The binder covered a largely hydrophobic helical face of its target, a barstar family protein from Pseudomonadota, along with the edge of a neighbouring strand. It was an 86-residue minibinder that laid two helices against that face and a short strand along that edge. Every structure and outcome here was computed, and none was measured.

Target sequence: MSSGSAVTVTVDAEDITDADSFHSVFASAFGFPDFYGRNMNAWIDCPTSLDDPDAGMSAVHVRRDESLILDVEHAHGLEQRCPRLFAAMVECAAFVNWRRIEVGLPPVPTLALDG

Starting binder: HERIYLDPADNPPLVLSFLRRRFEEAAEEFRDKRRRGRLSPRARRKFLRYLTNILSDARRLAERAPTPEVDELLRQVEEKIEEIAR

Backbone model:
Amino acid sequence: MSSGSAVTVTVDAEDITDADSFHSVFASAFGFPDFYGRNMNAWIDCPTSLDDPDAGMSAVHVRRDESLILDVEHAHGLEQRCPRLFAAMVECAAFVNWRRIEVGLPPVPTLALDG
Amino acid sequence: HERIYLDPADNPPLVLSFLRRRFEEAAEEFRDKRRRGRLSPRARRKFLRYLTNILSDARRLAERAPTPEVDELLRQVEEKIEEIAR
């Protein structure tokens, strides 16, 4: 019945100034546990745990048939300050979604970049 | 400032950028270990496995979005695998 169901998570990129703050902001927004690996491989793996509400791995839950919109506010500033980190985030999201869509899963995450 | 949605289903250039970044990082690590004399047989096998996975993903990308840039990545990964296997 419902079409285009999506969970939205918003982060403010003004709080991101380096790789450490990047991972802190995302861990806070998703409620990741203290043992979160704080690297892009761990960041890429997070979509696989969001559909298991009993795992206790995040405060954000996305059903297997839902997508997730990651709304990045002030993204232009992040691109200016941290071009390599910004590029890595965008590239990682594209790769994860490429693999998910090939097996019939909705995109997690779809990046919405706001200046 | 305008909001931009990145279409995840149709972004082969970004997937290419991801694979190229992974390849370049691995190639640099391999060269560094070789220069320092720390290229054990186990490390060599790990590099070969890692590069083989990149090659597999790059071949799938070429099937969907054949471009000279993807072909160049394929060539470079294949050459590095041959170099490491020597």
């Amino acid at each position: 019945m419902s079409s285009g169901s999506a969970v939205t998570v918003t982060v403010d990129a003004e709080d991101i100034t380096d790789a450490d703050s990047f991972h802190s902001v995302f861990a806070s927004a998703f409620g990741f546990p203290d043992f979160y690996g704080r690297n892009m491989n761990a960041w890429i793996d997070c979509p696989t745990s969001l559909d298991d509400p009993d795992a206790g791995m995040s405060a954000v839950h996305v059903r297997r048939d839902e997508s997730l919109i990651l709304d990045v506010e002030h993204a232009h500033g992040l691109e200016q300050r941290c071009p390599r980190l910004f590029a890595a985030m965008v590239e990682c999201a594209a790769f994860v979604n490429w693999r998910r869509i090939e097996v019939g899963l909705p995109p997690v995450p779809t990046l919405a970049l706001d200046g | 400032h305008e909001r931009i949605y990145l279409d995840p289903a149709d972004n082969p250039p970004l997937v290419l950028s991801f694979l190229r970044r992974r390849f370049e990082e691995a190639a640099e690590e391999f060269r560094d270990k070789r220069r320092r004399g720390r290229l054990s047989p186990r490390a060599r096998r790990k590099f070969l496995r890692y590069l083989t996975n990149i090659l597999s993903d790059a071949r799938r990308l070429a099937e969907r979005a054949p471009t000279p840039e993807v072909d160049e990545l394929l060539r470079q990964v294949e050459e590095k695998i041959e170099e490491i296997a020597r």

Each step made replacements in the reference, the best design up to that point.

## Step 1: the first helix

R21Y/R22L was predicted to diminish binding sharply and was dropped. Binder R21 had formed a salt bridge with target E91, and R22 a hydrogen bond to target N41. Removing both polar links may have been too costly, but the variant could not be placed reliably.

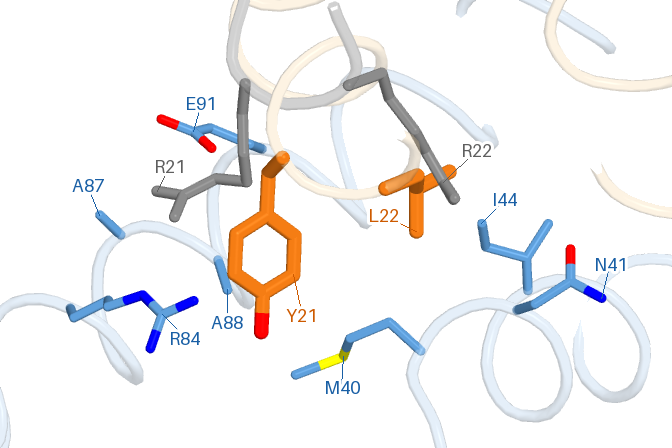
R21Y/R22L near target N41, A88 and E91, with old side chains gray, new ones orange and target residues blue. Dashes in these pictures mark polar contacts in a single prediction; the text counts only contacts that most of the models share.

## Step 2: strand, loop and helix

E2R/P8I/R22L gave a predicted gain and became the reference. In the binder's loop, P8 had lain against target N97, I101 and P107, whereas I8 settled on A93 and A94, a small nonpolar patch suited to isoleucine. Binder R2 and L22 only grazed the target, the latter giving up the hydrogen bond to N41. No single replacement could be credited.

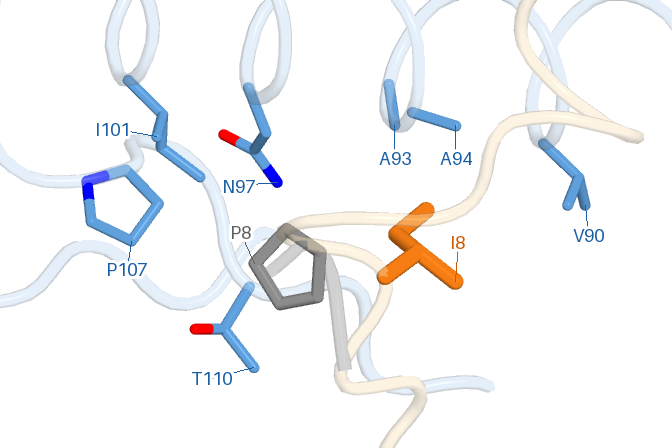
P8I beside target A93, A94, N97 and I101.

## Step 3: two leucines

L19K/L61G ranked far lower, and no dependable complex emerged. Binder L19 had rested on target F95, and L61 on target W98. A charge at one site and a missing side chain at the other probably spoiled the cover over these aromatics, or the binder's own fold.

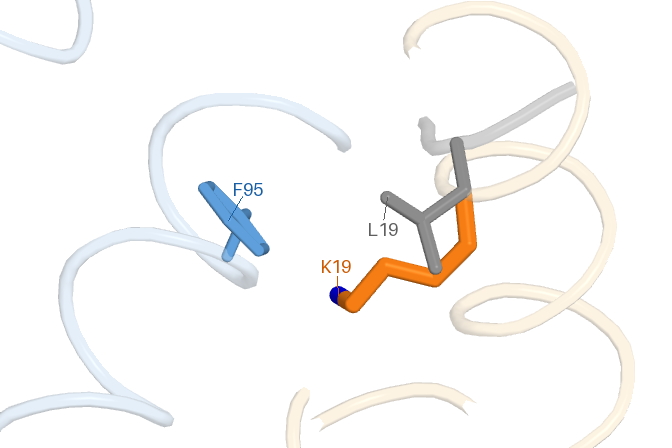
L19K beside target F95.

## Step 4: position 3

R3M left predicted binding about level and was not kept. The arginine's salt bridge to target D71 gave way to glancing methionine contacts, suggesting that this ion pair contributed little.

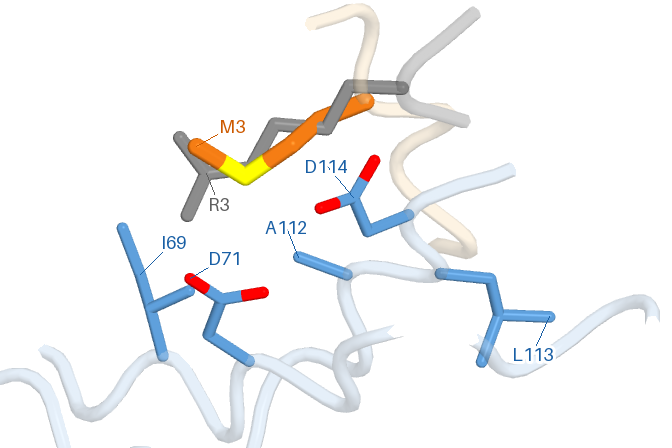
R3M near target D71, A112 and D114.

## Step 5: three changes of charge

Y5E/E25R/Y50E was less likely to bind, by the model, and was set aside. Binder Y5 had covered target I69 and A112, nonpolar partners ill suited to glutamate, and E5 hardly engaged the strand. Binder position 50 lost its contact with target N41, and R3 its bridge to D71. Position 25 had no lasting contact either way.

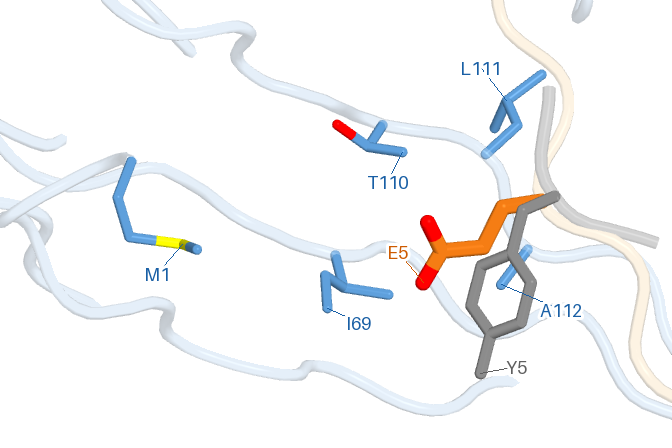
Y5E near target I69, L111 and A112.

## Step 6: position 18

F18G was predicted to boost binding and became the reference. The phenylalanine had contacted target I44, E91, C92 and F95, while glycine merely brushed E91. However, binder L22 now nestled among target M40, I44, C92 and F95 and made a backbone hydrogen bond to N41, and binder E25 engaged the target's N39–N41 stretch. The bulky ring had probably kept the helix from seating this way.

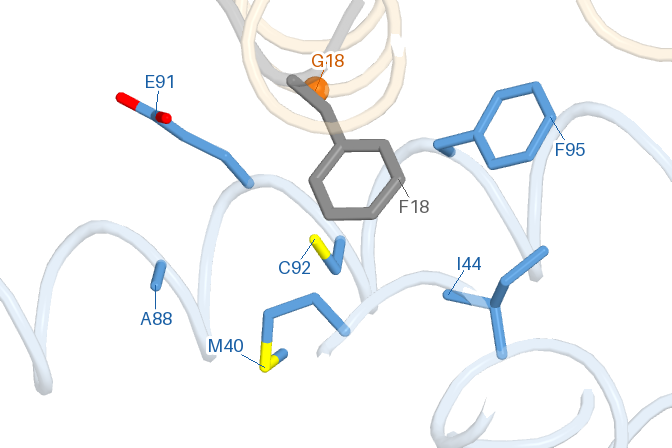
F18G facing target I44, E91, C92 and F95.

## Step 7: positions 9 and 25

A9I/E25M brought a large predicted loss. Binder I9 kept alanine's contact with target I101 and added P107. Binder E25 had hydrogen-bonded to target N41 and to the backbone of M40 and N41, whereas methionine only leaned on M40. Those missing bonds were the likelier cause, though the pair did not isolate it.

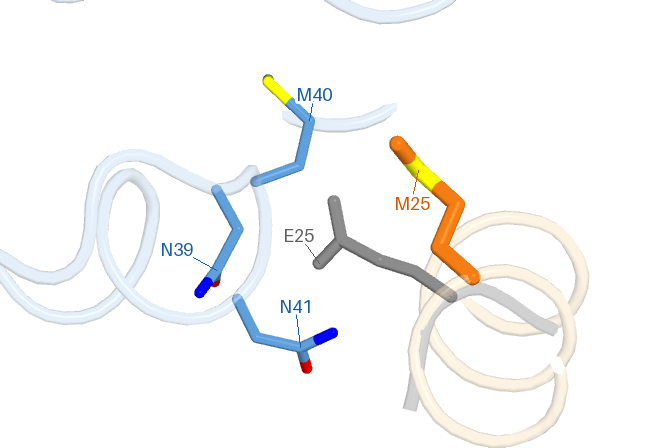
E25M beside target N39, M40 and N41.

## Step 8: three replacements

R2K/S17V/L22I ranked far below the reference. Binder position 2 stayed peripheral, and V17 touched target E91 as serine had. Binder I22 no longer packed against target N41 or C92, and L14 lost target V90. Branching near the backbone may have fitted poorly at 17 or 22, both helical positions.

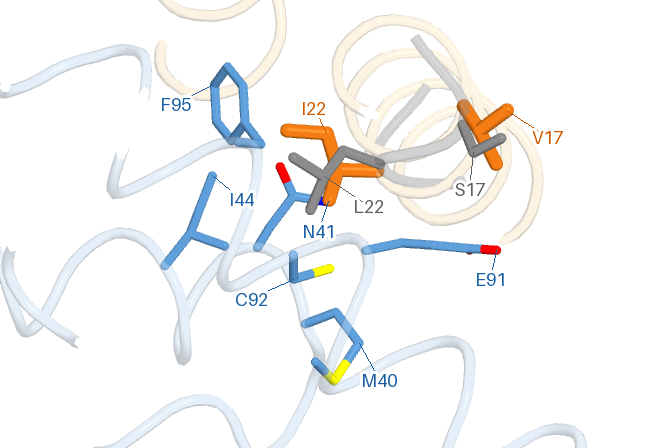
L22I and S17V near target M40, I44, E91, C92 and F95.

## Step 9: position 25

E25P alone made binding far less likely, by the model, which found no convincing placement. Proline could not reproduce glutamate's hydrogen bonds at target M40 and N41, and may also have distorted the binder's helix.

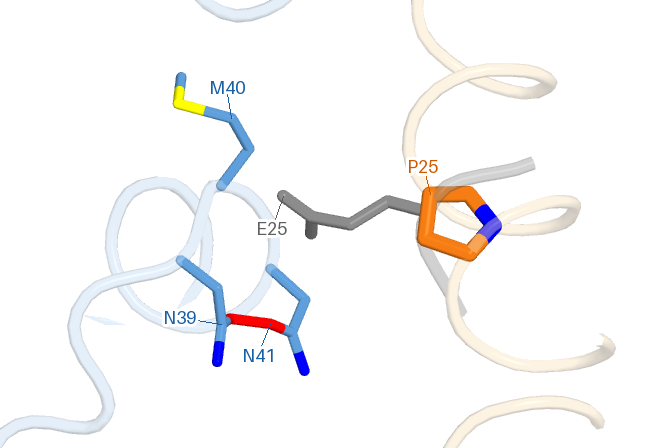
E25P beside target N39, M40 and N41.

## Step 10: position 3 again

With R3Y the ranking hardly moved, and the reference stayed. Binder R3 by then only skimmed target A112 and L113. Tyrosine lay against L113 and paired with its backbone, but these added contacts brought no clear predicted benefit.

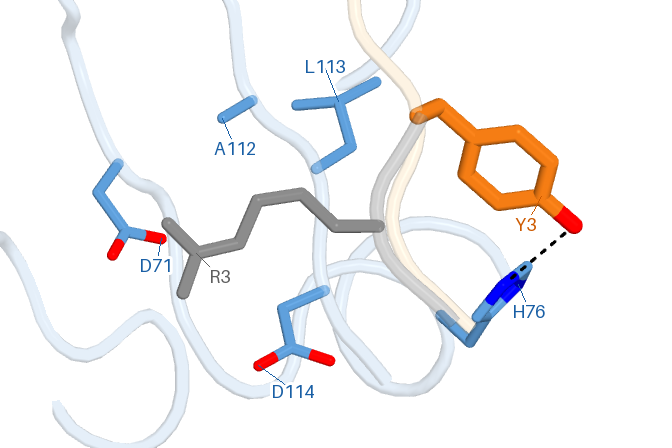
R3Y near target A112, L113 and D114.

## Step 11: both helices

L22F/E29N/Y50Q made no appreciable predicted difference and was not adopted. Binder F22 retained target N41, I44 and F95 but lost M40 and C92. Binder N29 lacked glutamate's hydrogen bond to target N39, and Q50 scarcely reached N41. A hydrogen bond from binder E25 to N41 also went, while binder V15 gained target A94. The site apparently tolerated these changes together.

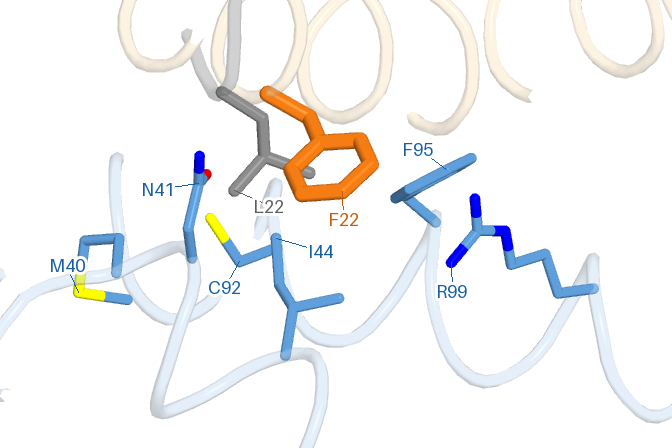
L22F among target M40, N41, I44, C92 and F95.

## Step 12: two arginines

R2Y/R60Y was predicted to diminish binding greatly, leaving no trustworthy complex. Binder R2 had made only faint contact with target L113 and D114, while R60 had lain on target W98. Arginine suits a tryptophan face, but the contacts could not show which replacement was responsible.

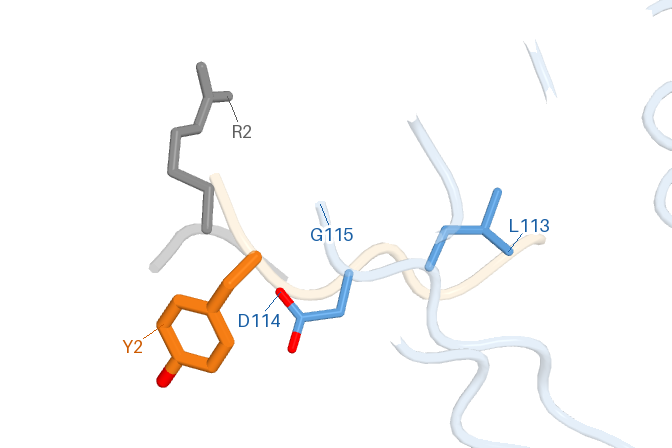
R2Y near target L113, D114 and G115.

## Step 13: positions 21 and 50

R21Y/Y50E ranked higher and became the reference. Binder Y21 gave up the salt bridge to target E91 but kept A88 and spread onto M40 and C92, a nonpolar surface suited to a ring. Binder E50 was left grazing target N41, and R49 lost its bridge to target D45. Both replacements had appeared in losing combinations, so context mattered. F18G may have made room for the tyrosine.

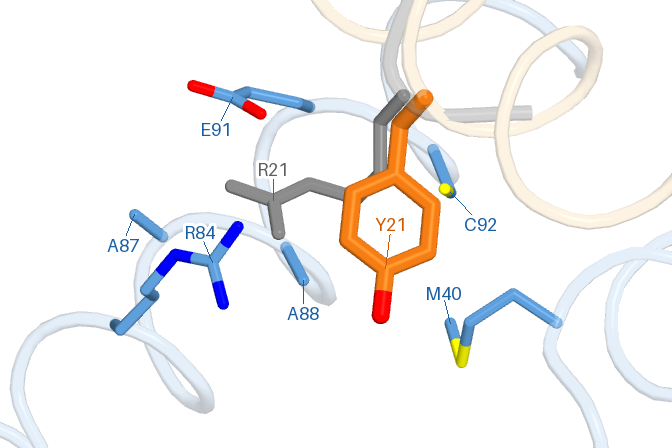
R21Y beside target M40, A88, E91 and C92.

## Step 14: position 26

A26G was neutral in the prediction and was not retained. Alanine and glycine both lay at the fringe of target N41, so the methyl group seemed to add little.

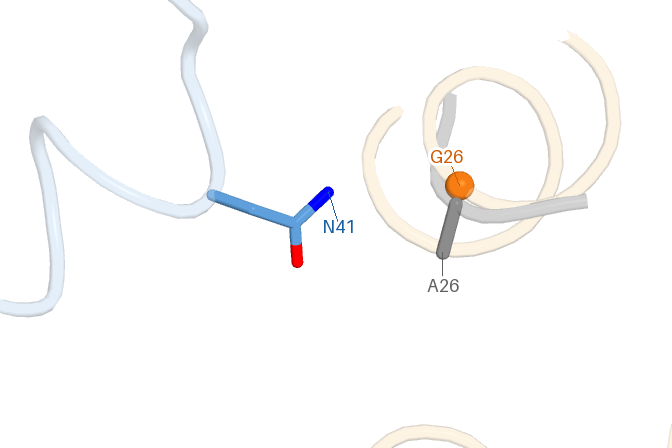
A26G near target N41.

## Step 15: position 25 again

E25I produced a steep predicted loss. Isoleucine only brushed target N41, losing glutamate's packing on N39 and M40 and all its hydrogen bonds. This single replacement supported the idea that the carboxylate mattered, probably by accepting bonds from backbone amides at the start of the target's helix.

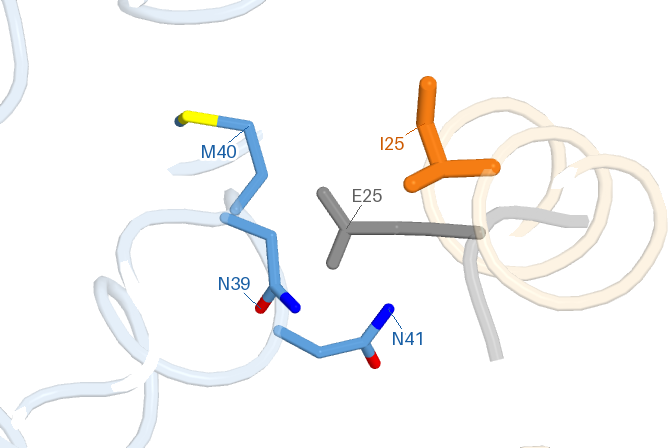
E25I beside target N39, M40 and N41.

## Step 16: position 5

Y5L yielded a predicted gain and was kept. Tyrosine had rested on target A112, whereas leucine tucked against V90, L111 and L113 and paired with the L111 backbone. Binder L6 had filled that role at the start, so the strand appeared to have shifted register. Binder I8 also regained target A93, and A9 picked up N97.

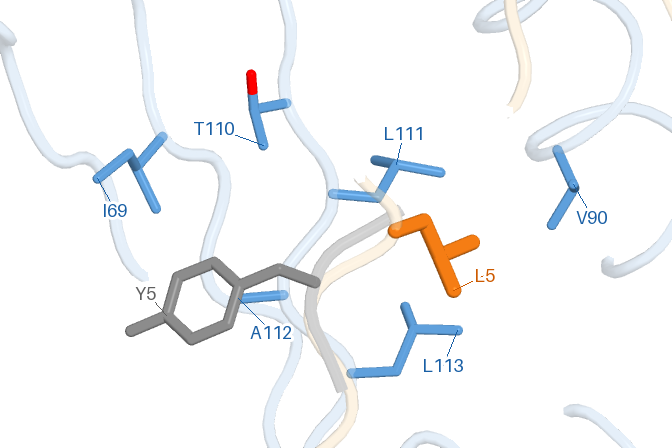
Y5L among target V90, L111, A112 and L113.

## The resulting design

Step 16 gave the best design overall, carrying E2R/Y5L/P8I/F18G/R21Y/R22L/Y50E. It ranked far higher than the start, with a confidently predicted interface.

Final binder: HRRILLDIADNPPLVLSGLRYLFEEAAEEFRDKRRRGRLSPRARRKFLRELTNILSDARRLAERAPTPEVDELLRQVEEKIEEIAR

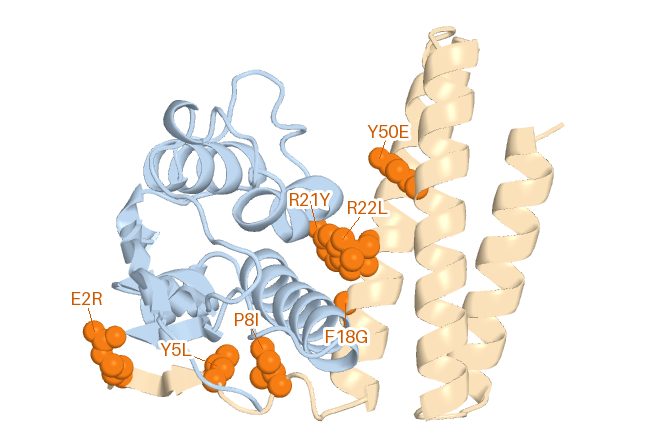
The final complex, with the target pale blue, the binder pale orange and side chains differing from the start as orange spheres.

## What this target asked of a binder

The predictions favored a binder strand paired with the backbone of target L111 and L113, with leucine at 5 against V90. On the binder's first helix, they favored glycine over phenylalanine at 18, and glutamate at 25 to hydrogen-bond with target M40 and N41. Leucine at 22 filled the hydrophobic patch around target I44 and F95, where phenylalanine was also tolerated.

Less isolated evidence supported isoleucine at binder position 8 on target A93 and A94, tyrosine at 21 on M40 and C92, and keeping L19, R60 and L61 over target F95 and W98. Binder positions 3 and 26 were permissive, and the salt bridges to target D71 and E91 seemed dispensable. The predictions argued most clearly against nonpolar residues at 25 and, more tentatively, against glutamate at 5, β-branching at 17 or 22, and uncovering the target's aromatics.